Researcher: The target is Gel scht, from the Telluria group: MSALLVGGAALAAGPDDPSVQIKAPQASYKLHAQEFRDFAYVYVLANAQAIRFTQTGRRYWASLGSADKVELYPVAANVFVTQAGARVEFSDQGEQVAIDNFERLPSSAALGASKVRMVAAR

The starting binder is this nanobody: EVQLVESGGGVVQPGGSLRLSCAASGFIISDYGMYWYRQAAGIERELIASITRRGSILYADSVKGRFTISRDNSENTMYLQMNSLRAEDTGLYYCVKRESDGRDAFTPDLVWGQGTLVTVSS

Structure prediction before any mutation:
């Protein structure tokens, strides 16, 4: 989105074309090989559902319950975003996680237009 | 055999206090993440407070500053001190244990106690 657009400089070539730039979040942070280890757990959400975080190579994933996994793009050492706009922030050395826009994860409950903040602990 | 026995519930007036206890047997309480969940009539269970193996504590926003989770490892017991109680705190309070340390690549199994009823009414 915006960070990718900025990286393109004179990005005005088709800025009104919504199919080009607003769909793909971009990783703006590179984790060291071991940095995701503190996050690669199953967490119990406030609604008693489980969310699992995994790493395969340089790609990171979240899966809510038994739902299909969704890719996470790192934007800080402890913060990740999905393509749909969910934001995952780990804290306390991975002991806790907060998820903003939780309703944008696959298999989350539909909550209308309301923004949902979900918290979890491992 | 794993058992979780909650106690300390009762009827209290608004502004009052209660202390819930969760006596654990069949496992060492400090080896697992432990949780307090609340269920009001007609509502899904909600996380009230959690404490991880390493002692990281999380509270629901609705109880921050009023409730305190703790554990006494020598008594293998978890506590929930509830102060400044409100009518909306009425519900069945469950002690919950994880079956694993959270590195399992599969969903965690949760063990639930029977619950202890808290009624806040004038």
């Amino acid at each position: 989105m915006s960070a990718l657009l900025v990286g393109g400089a004179a990005l005005a070539a088709g800025p009104d074309d919504p199919s080009v730039q607003i769909k793909a979040p971009q990783a703006s942070y590179k984790l060291h090989a071991q940095e995701f280890r503190d996050f690669a757990y199953v967490y119990v959400l406030a609604n008693a559902q489980a969310i699992r975080f995994t790493q395969t190579g340089r790609r990171y994933w979240a899966s809510l319950g038994s739902a299909d996994k969704v890719e996470l793009y790192p934007v800080a050492a402890n913060v990740f975003v999905t393509q749909a706009g969910a934001r995952v922030e780990f804290s306390d050395q991975g002991e806790q996680v907060a998820i903003d826009n939780f309703e944008r994860l696959p298999s989350s409950a539909a909550l209308g237009a309301s923004k949902v903040r979900m918290v979890a602990a491992r | 055999e794993v058992q979780l026995v909650e106690s300390g519930g009762g009827v209290v007036q608004p502004g009052g206090s209660l202390r819930l206890s969760c006596a654990a047997s069949g496992f060492i309480i400090s080896d697992y993440g432990m949780y307090w969940y609340r269920q009001a009539a007609g509502i899904e269970r909600e996380l009230i407070a959690s404490i991880t193996r390493r002692g990281s504590i999380l509270y629901a926003d609705s109880v921050k500053g009023r409730f305190t989770i703790s554990r006494d490892n020598s008594e293998n017991t978890m506590y929930l001190q509830m102060n400044s109680l409100r009518a909306e705190d009425t519900g069945l309070y469950y002690c919950v244990k994880r079956e694993s340390d959270g590195r399992d690549a599969f969903t965690p199994d949760l063990v639930w106690g029977q619950g202890t009823l808290v009624t806040v009414s004038s």

Modeller: All structures and binding outcomes discussed here are computed rather than measured.

Researcher: Numbering sequentially along each chain, binder Arg103 in CDR3 lies against target Tyr41 and hydrogen-bonds to it. Is predicted binding lower or higher after p.Arg103Tyr?

Modeller: Neither; it is essentially the same, so the starting design remains the baseline. Tyr103 gives up the Tyr41 contacts, but its backbone hydrogen-bonds to target Arg52, and binder Phe106 meets target Ser66. Either these changes offset one another or the arginine contributes little.

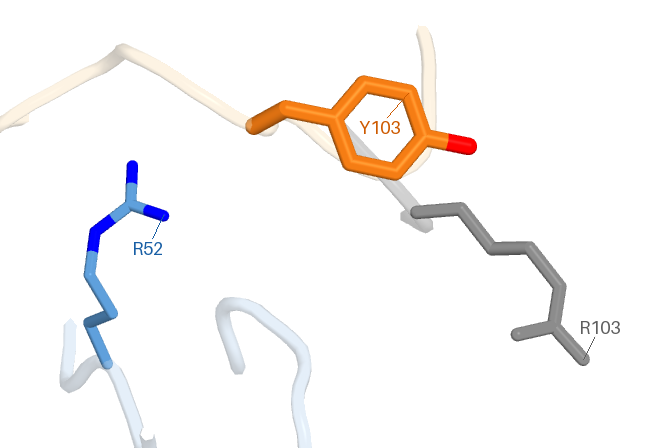
The p.Arg103Tyr edit near target Arg52, with the old binder laid onto the new pose, the old side chain gray, the new one orange and the target residue blue. Only one of the repeated predictions is pictured each time, with dashes for its possible hydrogen bonds; the text follows the consensus of the predictions, so the two can differ.

Researcher: Binder Thr52 in CDR2 rests against target Glu95 and forms a hydrogen bond with it. Would the p.Thr52Tyr design be a stronger or a weaker candidate for binding?

Modeller: Much weaker, the prediction suggests, and the baseline stands. Tyr52 cannot be placed reliably, so there are no new contacts to describe. A bulky ring may fit poorly where a small hydroxyl-bearing side chain meets the glutamate.

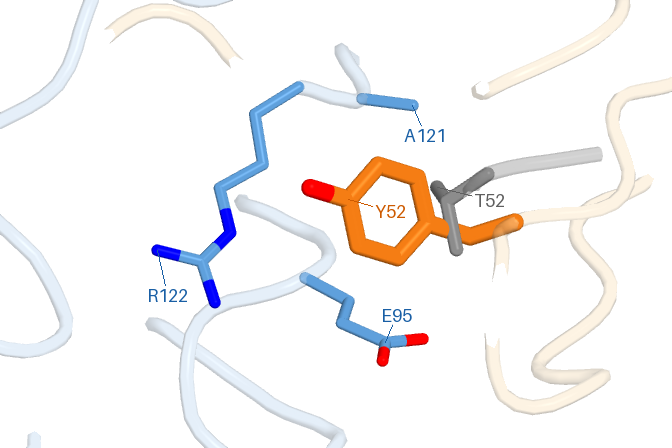
The p.Thr52Tyr edit with target Glu95, Ala121 and Arg122.

Researcher: Would you expect p.Arg103Ser, which replaces the binder arginine bonded to target Tyr41, to help engagement?

Modeller: No, predicted engagement seems unaffected, and the baseline stays. Ser103 only grazes Tyr41, and the backbone of binder Ala105 loses its hydrogen bond to target Arg52. That so short a residue does equally well suggests the long, charged side chain is dispensable.

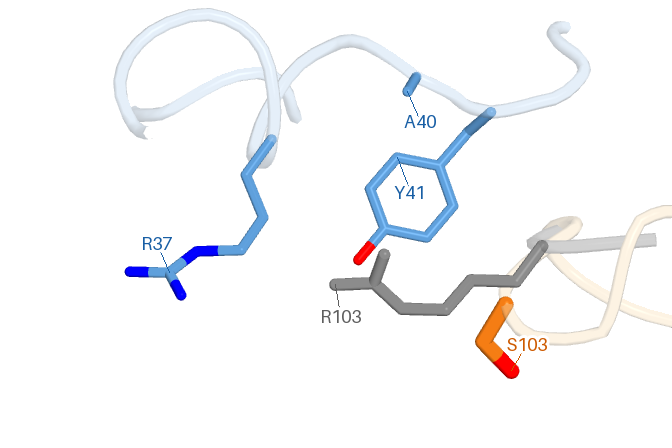
The p.Arg103Ser edit with target Arg37, Ala40 and Tyr41.

Researcher: Binder Pro108 in CDR3 sits against target Val42, Val44 and Ala50. What happens to affinity when p.Pro108Val is introduced?

Modeller: Predicted affinity rises, and this design becomes the baseline. Val108 lies against Val42 and Val44, while binder Phe106 settles onto target Arg52 and binder Ala105 loses its backbone bond to that arginine. Valine keeps the contact with this strand nonpolar, and removing the proline ring may let the loop sit more comfortably.

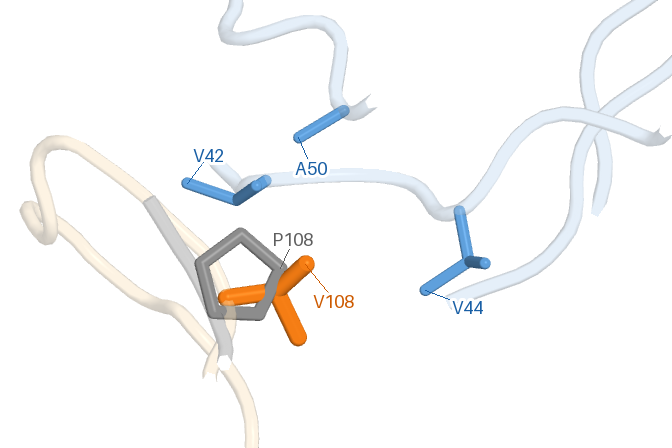
The p.Pro108Val edit with target Val42, Val44 and Ala50.

Researcher: In this baseline, binder Arg103 hydrogen-bonds to the backbone of target Arg37 as well as keeping its Tyr41 contacts. What is the expected outcome of p.Arg103Val?

Modeller: Probably unchanged binding, so the edit is not kept. Val103 has no consistent partner on the target, and the backbone hydrogen bond between binder Gly102 and target Val42 disappears. These contacts apparently carry little of the interface.

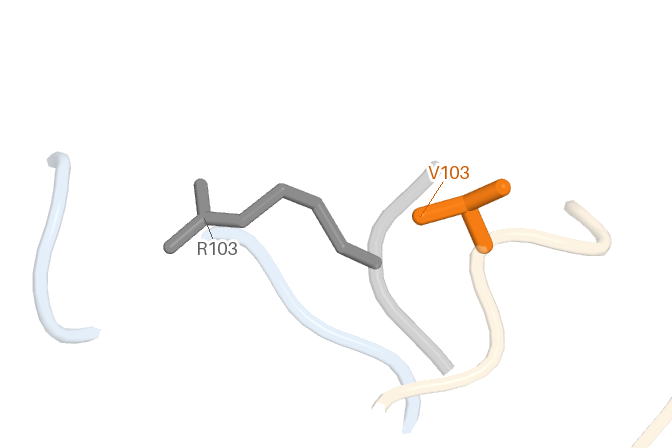
The p.Arg103Val edit, with the old binder laid onto the new pose and no target residue near enough to draw.

Researcher: With Val108 in place, binder Thr52 still touches and hydrogen-bonds to target Glu95. Would p.Thr52Tyr on this baseline likely compromise the binder's hold?

Modeller: Yes, the predicted hold is far weaker, and threonine stays. Tyr52 lies against target Glu95 and Arg122 but lacks the hydrogen bond, and binder Arg98 shifts its packing from Arg122 to target Val44. New hydrogen bonds, from binder Ser56 to Glu95 and from the binder's Ala105 backbone to target Arg52, do not compensate. The ring may be too large to preserve threonine's close polar fit.

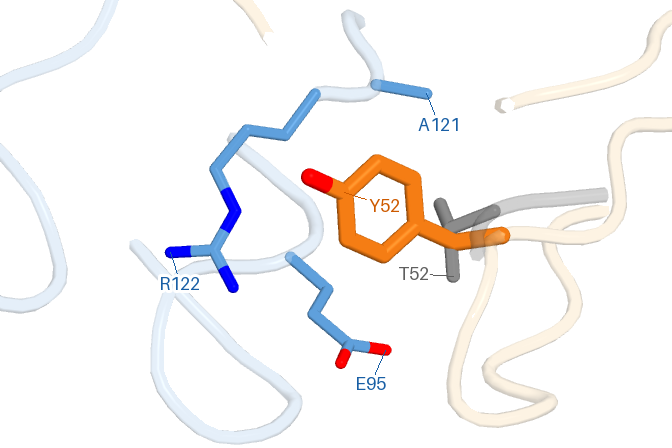
The p.Thr52Tyr edit beside target Glu95, Ala121 and Arg122.

Researcher: Binder Ile57 in CDR2 hydrogen-bonds to target Gln96 through its backbone. Is binding lower or higher after p.Ile57Ser?

Modeller: Lower, by prediction, so the baseline is unchanged. Ser57 scarcely reaches Gln96. Binder Ser56 loses its bond to Gln96 and its packing against target Glu95, and binder Tyr37 loses its bond to the backbone of target Leu45, although binder Arg53 gains a salt bridge with Glu95. Isoleucine probably helps hold the loop in shape, which shows how a side chain can matter even when the backbone makes the contact.

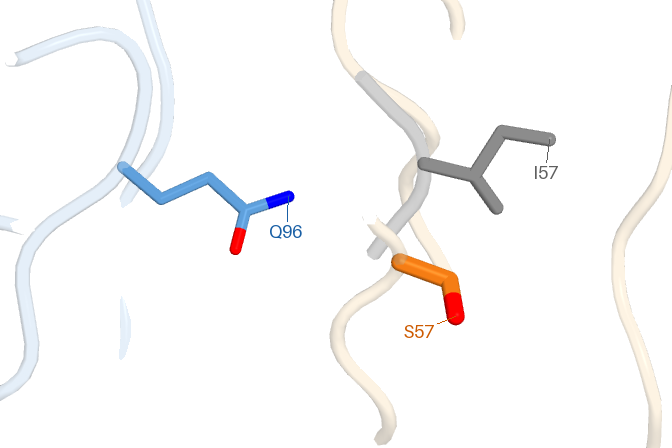
The p.Ile57Ser edit with target Gln96.

Researcher: The p.Arg103Lys edit keeps the positive charge of the binder residue that bonds to target Tyr41 and the Arg37 backbone. Would that make a stronger or a weaker candidate?

Modeller: Neither; it seems equivalent in the prediction, and arginine stays. Lys103 leans on Tyr41 without either hydrogen bond. Such bonds may add little when water can satisfy the same groups.

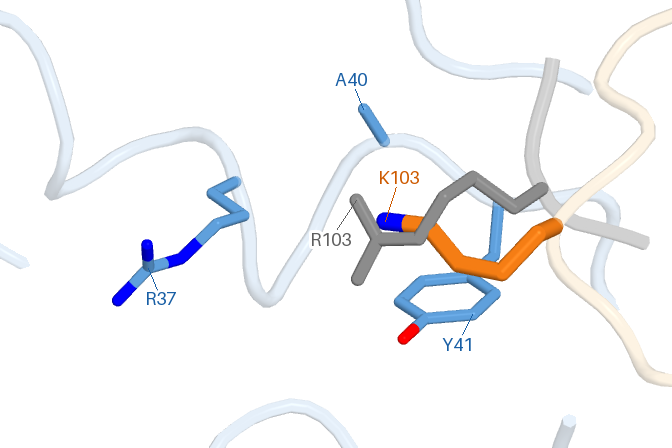
The p.Arg103Lys edit with target Arg37, Ala40 and Tyr41.

Researcher: Binder Thr107 in CDR3 just brushes target Val42 and Ala50. Would you expect p.Thr107Ser to help the binder engage?

Modeller: No, modelled engagement seems unaffected, and the edit is left out. Ser107 still brushes Val42, so the missing methyl group probably buries little surface.

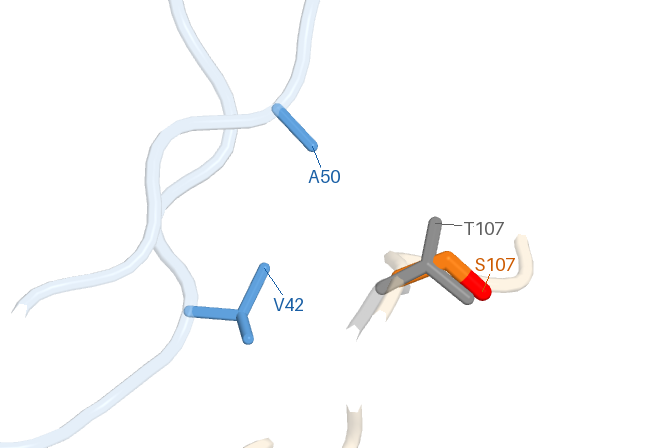
The p.Thr107Ser edit with target Val42 and Ala50.

Researcher: Binder Leu110, also in CDR3, presses against target Val44. What happens to affinity with p.Leu110Ser?

Modeller: Predicted affinity falls sharply, so leucine is retained. The structure is too uncertain to assign contacts to Ser110. A likely explanation is that a small polar residue cannot cover Val44 as leucine does alongside binder Tyr35 and Val108.

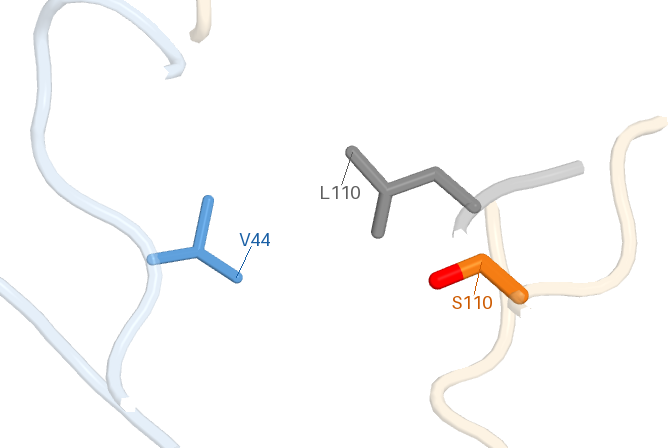
The p.Leu110Ser edit with target Val44.

Researcher: Binder Arg54 in CDR2 lies against target Glu95, close to the like charge of target Arg122. What is the expected outcome of p.Arg54Lys?

Modeller: Probably improved binding, and Lys54 joins Val108 in the baseline. It still touches Glu95 and sits near Arg122, so the contacts do not explain the gain. Lysine's smaller charged group may be easier to accommodate, but that is conjecture.

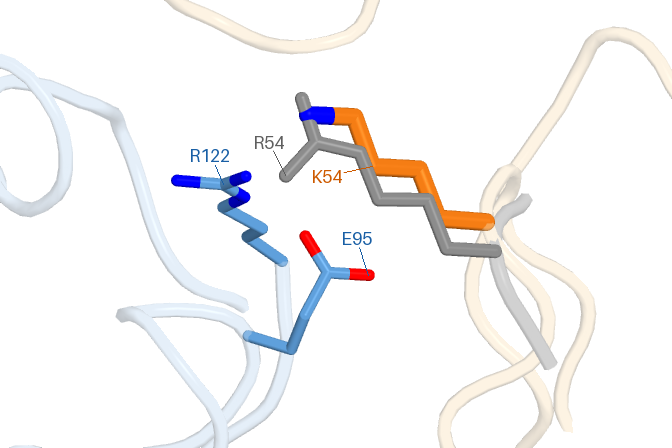
The p.Arg54Lys edit with target Glu95 and Arg122.

Researcher: Binder Leu58 in CDR2 rests on target Gln96 and Val119. Would p.Leu58Gln likely compromise the hold?

Modeller: Yes, the prediction has it severely compromised, and the baseline keeps leucine. Gln58 touches both residues and even adds a hydrogen bond to Gln96. Stripping water from an amide beside nonpolar Val119 plausibly costs more than that bond returns.

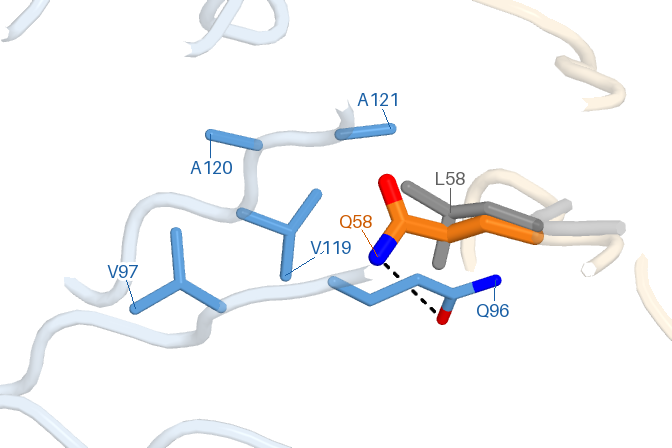
The p.Leu58Gln edit with target Gln96, Val97, Val119, Ala120 and Ala121.

Researcher: Binder Phe106 in CDR3 makes only glancing contact with target Arg52 in this baseline. Is binding lower or higher after p.Phe106Trp?

Modeller: Neither; predicted binding is essentially the same, and phenylalanine stays. Trp106 lies more fully against Arg52. Aromatic rings often pair well with arginine, but the extra contact brings no evident benefit here.

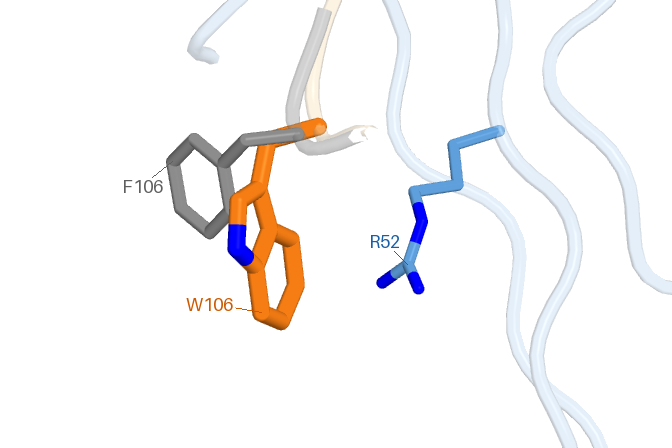
The p.Phe106Trp edit with target Arg52.

Researcher: Binder Gly102 in CDR3 now only skims target Tyr41 and Val42. Would the p.Gly102Glu design be a stronger or a weaker candidate?

Modeller: Stronger, it seems from the prediction, so it becomes the baseline. Glu102 itself hardly touches Tyr41, but binder Asp101 gains a salt bridge with target Arg122. Binder Thr52 also meets Arg122 and binder Arg103 settles against target Arg37, while Val108 loses a contact it has with target Ala50 in the preceding baseline. The benefit may be indirect, with the replacement of flexible glycine favoring a loop shape that positions its neighbors better.

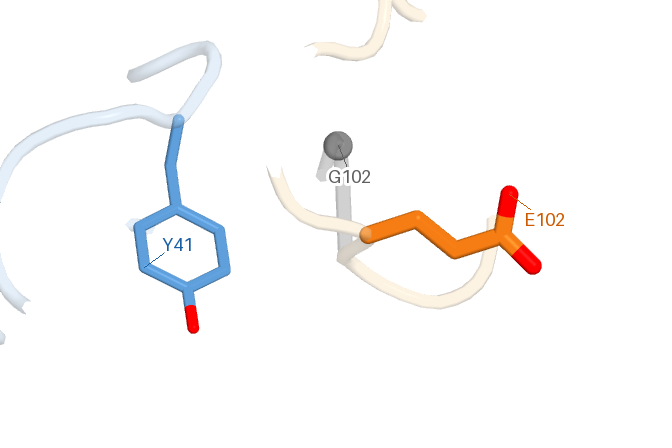
The p.Gly102Glu edit near target Tyr41, with the old binder laid onto the new pose.

Researcher: Binder Thr52 now touches target Arg122 as well as Glu95, its hydrogen-bond partner. Would you expect p.Thr52Asp to help engagement?

Modeller: No, it is predicted to hinder engagement, and the edit is dropped. Asp52 loses those contacts and puts a negative charge near Glu95, although binder Lys54 gains a salt bridge with that glutamate. Like tyrosine, aspartate fails to reproduce threonine's hydrogen bond, and repulsion probably adds to the cost.

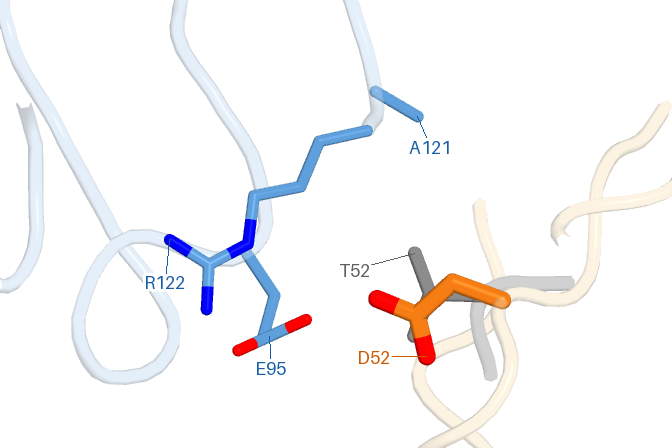
The p.Thr52Asp edit with target Glu95, Ala121 and Arg122.

Researcher: Which design ranks best overall?

Modeller: The one carrying p.Arg54Lys/p.Gly102Glu/p.Pro108Val. Its predicted binding is far better than that of the starting design, and its interface is modelled with confidence. Its sequence is: EVQLVESGGGVVQPGGSLRLSCAASGFIISDYGMYWYRQAAGIERELIASITRKGSILYADSVKGRFTISRDNSENTMYLQMNSLRAEDTGLYYCVKRESDERDAFTVDLVWGQGTLVTVSS

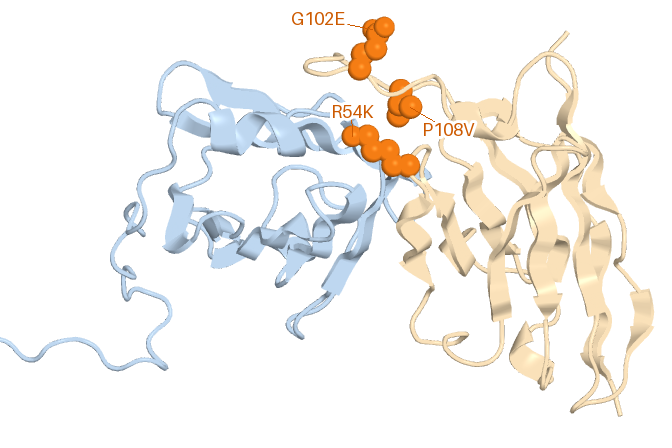
The whole final complex, with the target pale blue, the binder pale orange and the side chains that differ from the start as orange spheres.

Researcher: What does this target want from a binder?

Modeller: The predictions favor nonpolar cover on the target's strands: binder Val108 and Leu110 over the patch formed by target Val42 and Val44, and binder Leu58 against target Gln96 and Val119. Binder Tyr35, Tyr37, Leu47, Arg98 and Trp112 also line the target stretch from Val42 to Ala48, though no edit tests them.

Around target Glu95, they favor a small, neutral hydrogen-bonding threonine at binder position 52 and lysine over arginine at 54, with isoleucine at 57 probably supporting the loop. In CDR3, glutamate is preferred to glycine at 102, perhaps because it helps binder Asp101 reach target Arg122. Binder positions 103, 106 and 107 tolerate the replacements tried without gaining from them.

The predictions argue against a bulky ring or a negative charge at binder position 52, and against polar replacements at 57, 58 or 110, even one that adds a hydrogen bond.